The nanobody in this study covers a largely helical face of a head-tail connector protein from Clostridium botulinum, where charged side chains lie beside hydrophobic and aromatic ones. All structures and binding effects described here are computed, and none has been measured.

Target sequence: MAKILTNIEEVKDFINAQYEDDKTITRLIEVAEMYLYNATGIEYDSSNKAAALYCEVLVSDLYDNRVLMDSNKTTVSNKVRFTLQSILLQLKLGGE

Starting nanobody (VHH): QVQLQESGGGLVQAGGSLRLSCAVSGSPFRFAIMGWYRQAPGKQREFVASIGSSGLIDYRDSVKGRFTISRDNAKNTVYLQMNSLKPEDTAVYYCNAIIYPYVEDLGEKNYWGQGTQVTVSS

Structure prediction before any mutation:
């Protein structure tokens, strides 16, 4: 079970992917939660809003770029990268 | 260093069962996407089954209903229970882990075991 983004329909609404298959979105959620854990060493849950925002933003970016991921290279836009770094700093400073 | 070690292969009669295990070290196992692939002589390696951190499971159509993938996060181990084995299931079975490392390398990393032989005789 996903630990941070626990409501798949809310995730689909956030990223405007209401027609998308549940398995596709679930995989992106798993990837986003793995990235956050690898960045912080902390297992968050759905009560941490900054962790939820981190994962939602990352899922959105991965979803938008899914067609371009047919190579081993993943490109995160500069805007998204800056946003993720800002959220990550808040999580590290907050000690949550 | 991520290391994967398969076990449980062997020789079995058609209709029989085997349980493969794959122990993982050197990485946070519970977040990895774990999988099994197989390769018969002279053929390309093919997908068999996968299990994600949320419990999302996929199977190759030809093994659905006969094979069951599972994971035990406490033991850092993924399993493949293979029932109703057929000679066509004969192959070297490989454990696979997909890991997404943090930040500057946003691409996935694939790790493979050395494989375990499964031979199904008629």
């Amino acid at each position: 079970m996903a630990k941070i983004l626990t409501n798949i329909e809310e995730v689909k609404d956030f990223i405007n992917a209401q027609y998308e298959d549940d398995k596709t979105i679930t995989r992106l959620i798993e990837v986003a939660e793995m990235y956050l854990y690898n960045a912080t060493g902390i297992e968050y849950d759905s009560s941490n809003k900054a962790a939820a925002l981190y994962c939602e933003v990352l899922v959105s970016d991965l979803y938008d770029n899914r067609v371009l991921m047919d190579s081993n290279k993943t490109t995160v836009s500069n805007k998204v990268r800056f946003t993720l770094q800002s959220i990550l700093l808040q999580l590290k400073l907050g000690g949550e | 260093q991520v290391q994967l070690q398969e076990s449980g292969g062997g020789l079995v009669q058609a209709g029989g069962s085997l349980r493969l295990s794959c122990a993982v070290s050197g990485s946070p196992f519970r977040f990895a996407i774990m999988g099994w692939y197989r390769q018969a002589p002279g053929k390309q390696r093919e997908f068999v089954a996968s299990i994600g951190s949320s419990g999302l499971i996929d199977y190759r159509d030809s093994v659905k209903g006969r094979f069951t993938i599972s994971r035990d996060n406490a033991k850092n181990t993924v399993y493949l229970q293979m029932n109703s084995l057929k000679p066509e299931d004969t192959a070297v079975y490989y454990c696979n882990a997909i890991i997404y490392p943090y930040v500057e390398d946003l691409g996935e990393k694939n790790y493979w075991g050395q494989g375990t032989q499964v031979t199904v005789s008629s």

Residues are numbered sequentially along each chain, not by an antibody scheme. At the start, the binder's CDR1 loop lies mainly against target M34, Y37 and E43, CDR2 against K23, T26, R27 and E30, and CDR3 around Y35 and N38. Each trial mutates the best binder so far, called the incumbent, and is compared with it.

Trial 1. What follows from I33->L in CDR1 together with L106->V in CDR3?

Result: Predicted affinity is about the same, and the incumbent stays. Binder L33 rests on target R27 as isoleucine did. The shorter V106 gives up leucine's contacts with target Y35, T74 and V76, but binder V103 moves onto Y35 and V76, and binder D58 gains a salt bridge with target R27. These gains may offset the loss.

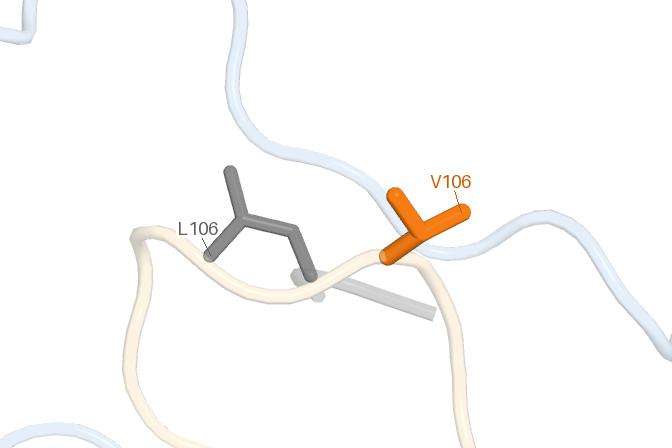
L106->V with the old binder laid onto the new pose, the old side chain gray and the new orange; target residues, blue in these close-ups, are too distant to appear. These views use one predicted model apiece and draw its polar contacts as dashes; the text goes by what most predictions agree on, which may be fewer bonds.

Trial 2. How does the binder fare with D58->G in CDR2 and L106->S in CDR3?

Result: It underperforms in silico and is dropped. No reliable pose emerges, so only the old contacts offer clues. Glycine cannot keep binder D58's salt bridge with target K23, and serine offers little of leucine's hydrophobic surface to target Y35 and V76.

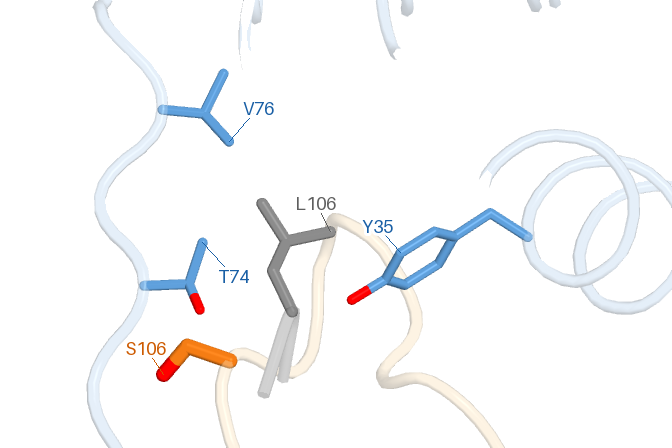
L106->S laid onto the earlier pose, with target Y35, T74 and V76.

Trial 3. What do S54->F and L56->Y in CDR2 do alongside Y100->M in CDR3?

Result: The modelled interaction gets weaker, and the variant cannot be placed with confidence. Phenylalanine lacks the hydroxyl with which binder S54 hydrogen-bonds to target E30. Tyrosine adds bulk near target K23 and R27, while methionine removes a ring that lay on target V31, M34 and Y35. Any of these could matter.

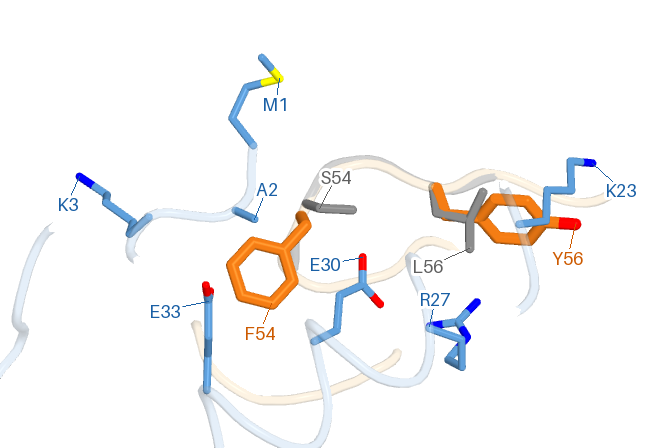
S54->F and L56->Y laid onto the earlier pose, near target M1, K23, R27 and E30.

Trial 4. What if S54->F comes with Y100->F and P101->V?

Result: Predicted affinity is lower, with no trustworthy pose. The binder keeps a ring at 100, and the proline it loses only grazed target Y35 and N38. Losing serine's hydrogen bond to target E30 is again a suspect, though the mutations cannot be separated.

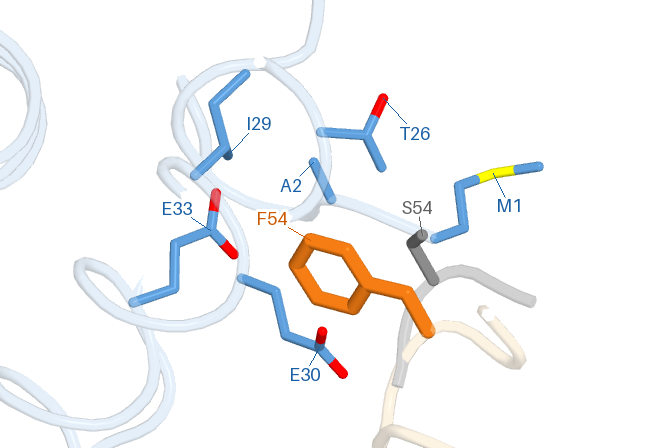
S54->F beside target M1, T26, E30 and E33.

Trial 5. What is the effect of G52->W alone, in CDR2?

Result: The mutation is computed to be unfavorable and is not kept. Binder G52 only brushed target R27 and E30. A large indole may be hard to accommodate in this design, but the pose is too uncertain to show why.

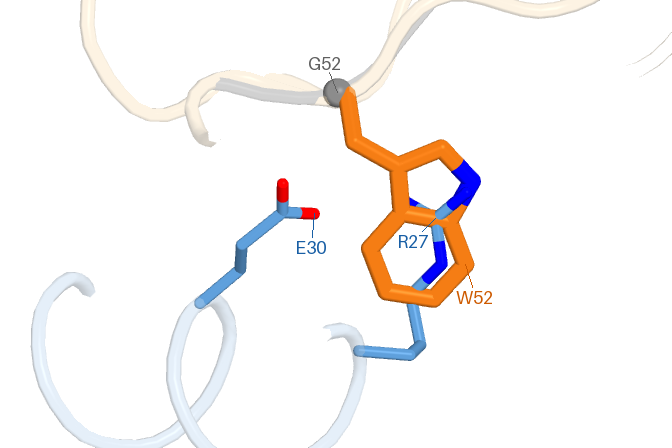
G52->W laid onto the earlier pose, with target R27 and E30.

Trial 6. How do S54->N, P101->N and Y102->M perform together?

Result: The variant underperforms in silico and has no dependable pose. Asparagine is polar but may not reproduce binder S54's fit against target M1 and E30. Binder P101 and Y102 made little contact, although replacing proline could loosen CDR3.

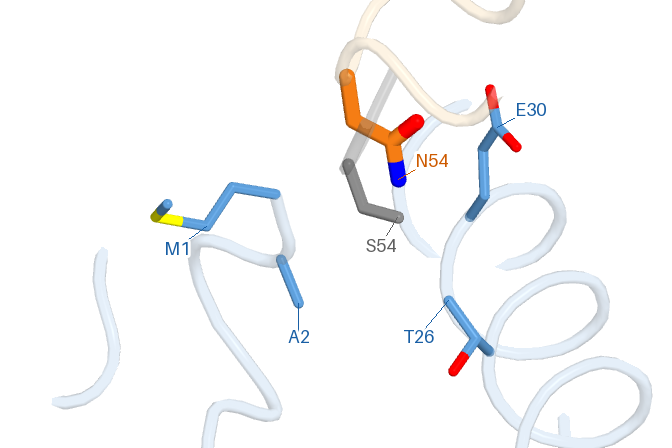
S54->N near target M1, A2, T26 and E30.

Trial 7. What happens when Y102->M is paired with I33->D?

Result: The modelled interaction weakens, and its geometry is uncertain. Binder I33 lay against target R27. Aspartate might seem a good partner for arginine, but it sacrifices hydrophobic surface and brings negative charge near target E30. A cost from M102 cannot be excluded.

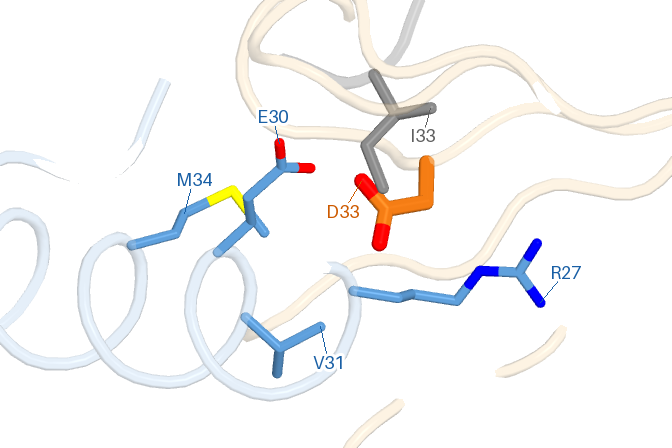
I33->D with target R27, E30, V31 and M34.

Trial 8. What comes of S53->N and L56->T, both in CDR2?

Result: The pair is computed to be unfavorable, leaving the starting design as incumbent. No convincing pose is found. Binder S53 had only marginal contact, whereas L56 lay across target K23, T26 and R27. The shorter, more polar threonine probably covers their aliphatic portions less well.

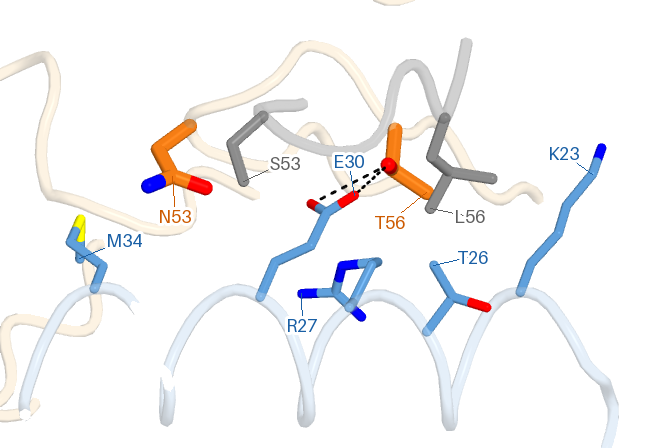
L56->T and S53->N with target K23, T26, R27, E30 and M34.

Trial 9. What does Y102->I do by itself in CDR3?

Result: Predicted affinity is higher, and this variant becomes the incumbent. The tyrosine scarcely reached target Y35, while isoleucine settles against target N38. Binder P101 gains a backbone hydrogen bond to N38, and binder V103 meets target Y35 and V76 as L106 leaves Y35 and T74. The benefit may come from reseating the whole loop.

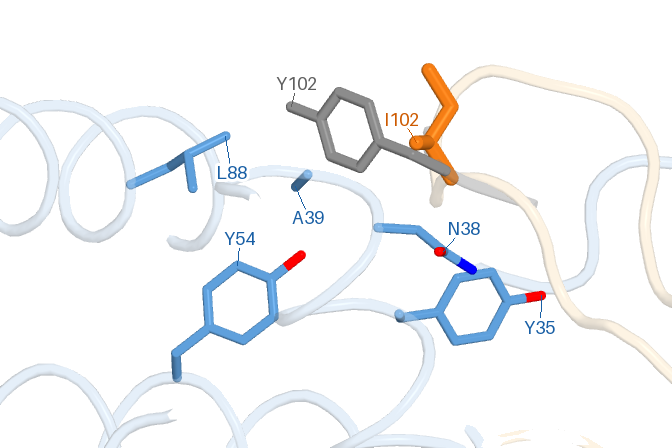
Y102->I with target Y35, N38, A39, Y54 and L88.

Trial 10. How does the design respond to P101->I and L106->F?

Result: The modelled interaction gets much stronger, and both mutations are carried forward. Binder L106 had been lying on target K73, but phenylalanine nestles among target Y35, L58, V76 and L84, a hydrophobic cluster well suited to a ring. Binder I101 packs against target N38 in place of proline's backbone hydrogen bond. Binder I102 shifts from N38 to Y35, V103 loses its contacts, and D105 forms a salt bridge with target R81. This trial cannot divide the credit.

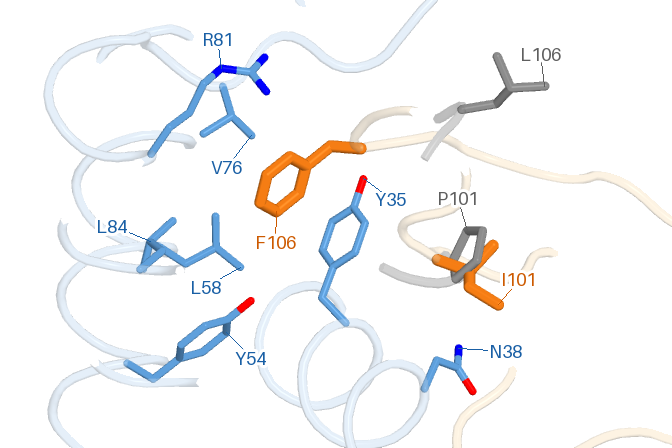
L106->F and P101->I, with the old binder laid onto the new pose, among target Y35, N38, L58, V76, R81 and L84.

Trial 11. Where do D58->Q in CDR2 and D105->P in CDR3 lead?

Result: Predicted affinity is far lower, no reliable pose remains, and the incumbent stands. Both aspartates formed salt bridges, binder D58 with target K23 and binder D105 with target R81. Neither replacement carries a charge, and proline may also distort the backbone next to binder F106.

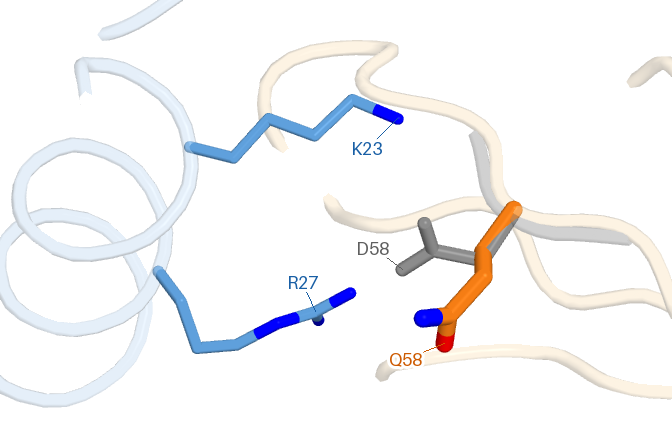
D58->Q laid onto the earlier pose, with target K23 and R27.

Trial 12. What is the outcome of combining A32->L, G52->W and E108->R, one in each CDR?

Result: The combination outperforms in silico and becomes the incumbent. Binder R108 reaches a target loop that glutamate hardly met, lying along M69, S71 and N72 and hydrogen-bonding to the backbone of M69 and S71. Binder W52 covers target R27, E30, V31 and M69, while L32, like alanine, only skims target M34. Binder D58 gains a salt bridge with R27, although binder I33 and S54 lose some packing.

G52->W was unfavorable in trial 5, so its effect probably depends on context, perhaps the altered CDR3. None of these mutations can be credited alone.

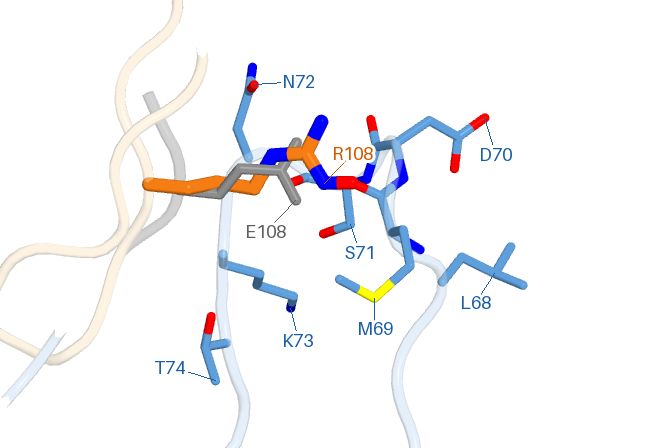
E108->R beside the target stretch from L68 to T74, including M69, S71 and N72.

Trial 13. How do S54->R and I101->V compare with the incumbent?

Result: They are computed to be unfavorable and are discarded. Binder V101 still rests on target N38. Binder R54 gains a salt bridge with target E33 and a hydrogen bond to the backbone of target L5, but loses serine's side-chain bond to target E30 and approaches the positive target K3. Those costs plausibly outweigh the added contacts.

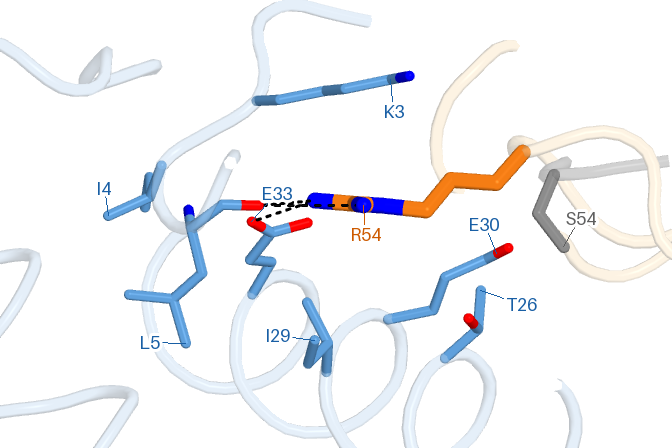
S54->R among target K3, L5, T26, E30 and E33.

Trial 14. What results from L56->T, F106->L and R108->E?

Result: The variant underperforms by a wide margin in silico. Binder T56 keeps target K23 but loses T26 and R27. Binder L106 keeps target Y35 and L58 but loses V76 and L84. Binder E108 has no stable contact, and glutamate cannot donate arginine's hydrogen bonds. A regained salt bridge between binder D58 and target K23 apparently does not compensate.

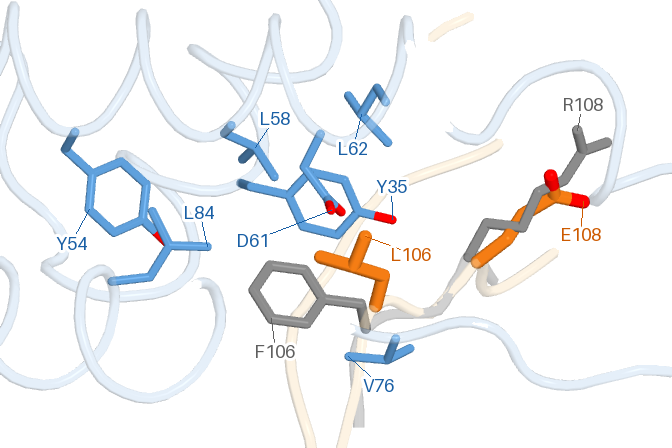
F106->L and R108->E near target Y35, L58, D61, V76 and L84.

Trial 15. What does F106->L do on its own?

Result: The modelled interaction gets much weaker, so phenylalanine stays. Leucine still touches target Y35, L58 and V76, and even adds packing and a backbone hydrogen bond with target T74, but it no longer reaches L84. New hydrogen bonds from binder Y100 and R108 to the target backbone do not rescue it. Filling this cluster with a ring seems to matter more than adding contacts nearby.

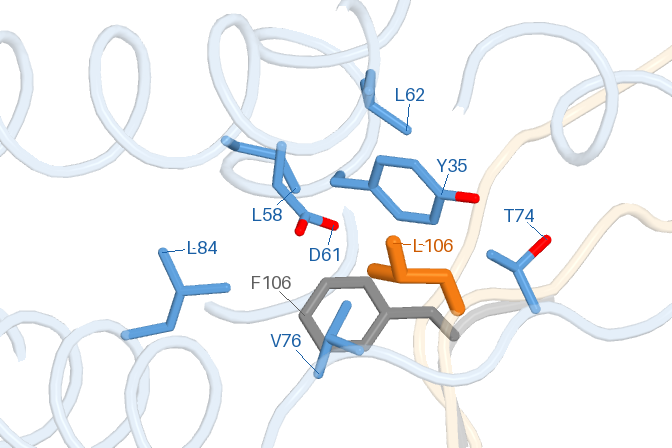
F106->L with target Y35, L58, T74, V76 and L84.

Trial 16. What is the effect of L56->I with I101->V?

Result: Predicted affinity is essentially unchanged, and the incumbent is retained. Binder I56 preserves the packing on target K23, T26 and R27, as V101 does on target N38, with only small shifts elsewhere. Similar aliphatic side chains appear interchangeable here, which points to S54->R as the likelier liability in trial 13.

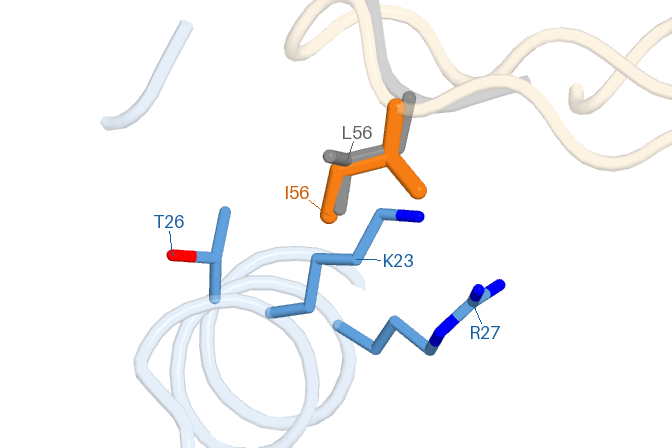
L56->I against target K23, T26 and R27.

Trial 17. How do F31->W in CDR1 and Y100->M in CDR3 fare?

Result: The pair underperforms in silico and is set aside. Binder W31 keeps phenylalanine's contacts, adding packing on target E33 and a hydrogen bond to target E43, but binder P28 comes off target Y37. Binder M100 holds target V31, M34, Y35 and N38 yet loses M69, which tyrosine reaches in the incumbent. Either loss could be responsible.

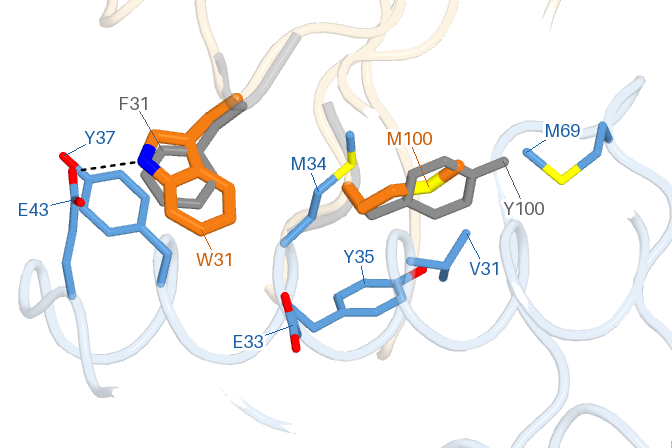
Y100->M and F31->W with target V31, E33, M34, Y35, Y37, E43 and M69.

Trial 18. What happens with S53->K, L56->P and Y100->F?

Result: Predicted affinity is much lower, and the incumbent stays. Binder K53 and P56 retain their predecessors' contacts, and binder I57 and D58 gain polar contacts with target K23. Binder F100 loses target M69, as methionine did. The contacts do not explain so large a drop, though proline might strain CDR2.

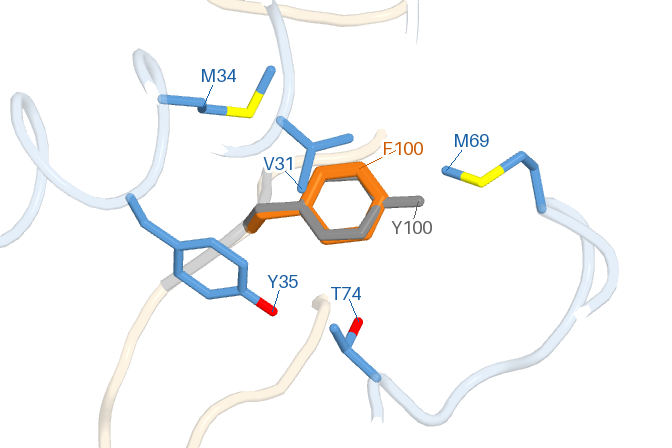
Y100->F with target V31, M34, Y35, M69 and T74.

The best design overall is the incumbent from trial 12, carrying A32->L, G52->W, P101->I, Y102->I, L106->F and E108->R. Its interface is modelled with confidence, and its predicted affinity is far higher than that of the starting nanobody.

Final nanobody: QVQLQESGGGLVQAGGSLRLSCAVSGSPFRFLIMGWYRQAPGKQREFVASIWSSGLIDYRDSVKGRFTISRDNAKNTVYLQMNSLKPEDTAVYYCNAIIYIIVEDFGRKNYWGQGTQVTVSS

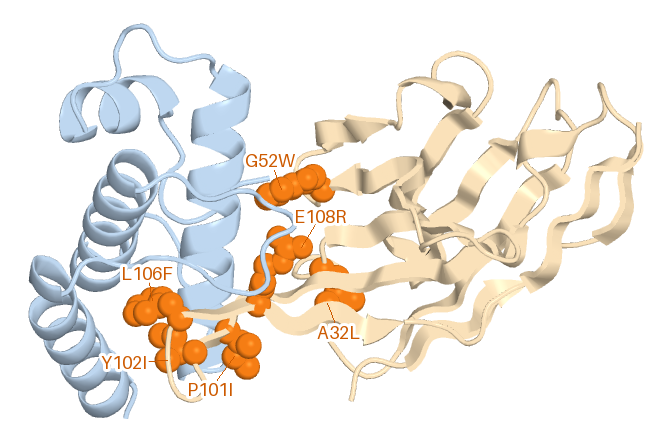
The whole final complex, with the target pale blue, the binder pale orange and the side chains that differ from the start as orange spheres.

For this target, the predictions most clearly favor phenylalanine at binder position 106, filling the cluster of target Y35, L58, V76 and L84. They also favor isoleucine at binder 102 and a branched aliphatic residue at 101, near target Y35 and N38. With less direct support, they favor tyrosine at binder 100 and tryptophan at 52, both reaching target V31 and M69, and arginine at 108 to hydrogen-bond with the backbone of the M69 loop. The tryptophan is favored only in the company of the other retained mutations.

Around this core, the preferred binder keeps a small serine at 54 for target E30, leucine or isoleucine at 56 across target K23, T26 and R27, and phenylalanine at 31 on target M34 and Y37. Binder D58 and D105 supply negative charge for target R27 or K23 and for R81, while binder R30 pairs with target E43.

The predictions argue against shrinking binder F106 to leucine. On evidence from combined mutations, they also discourage larger residues at 54, threonine or proline at 56, aspartate at 33, replacing Y100 and removing the salt-bridging aspartates. Extra contacts alone are a poor guide, since several variants gain them while their predicted affinity falls.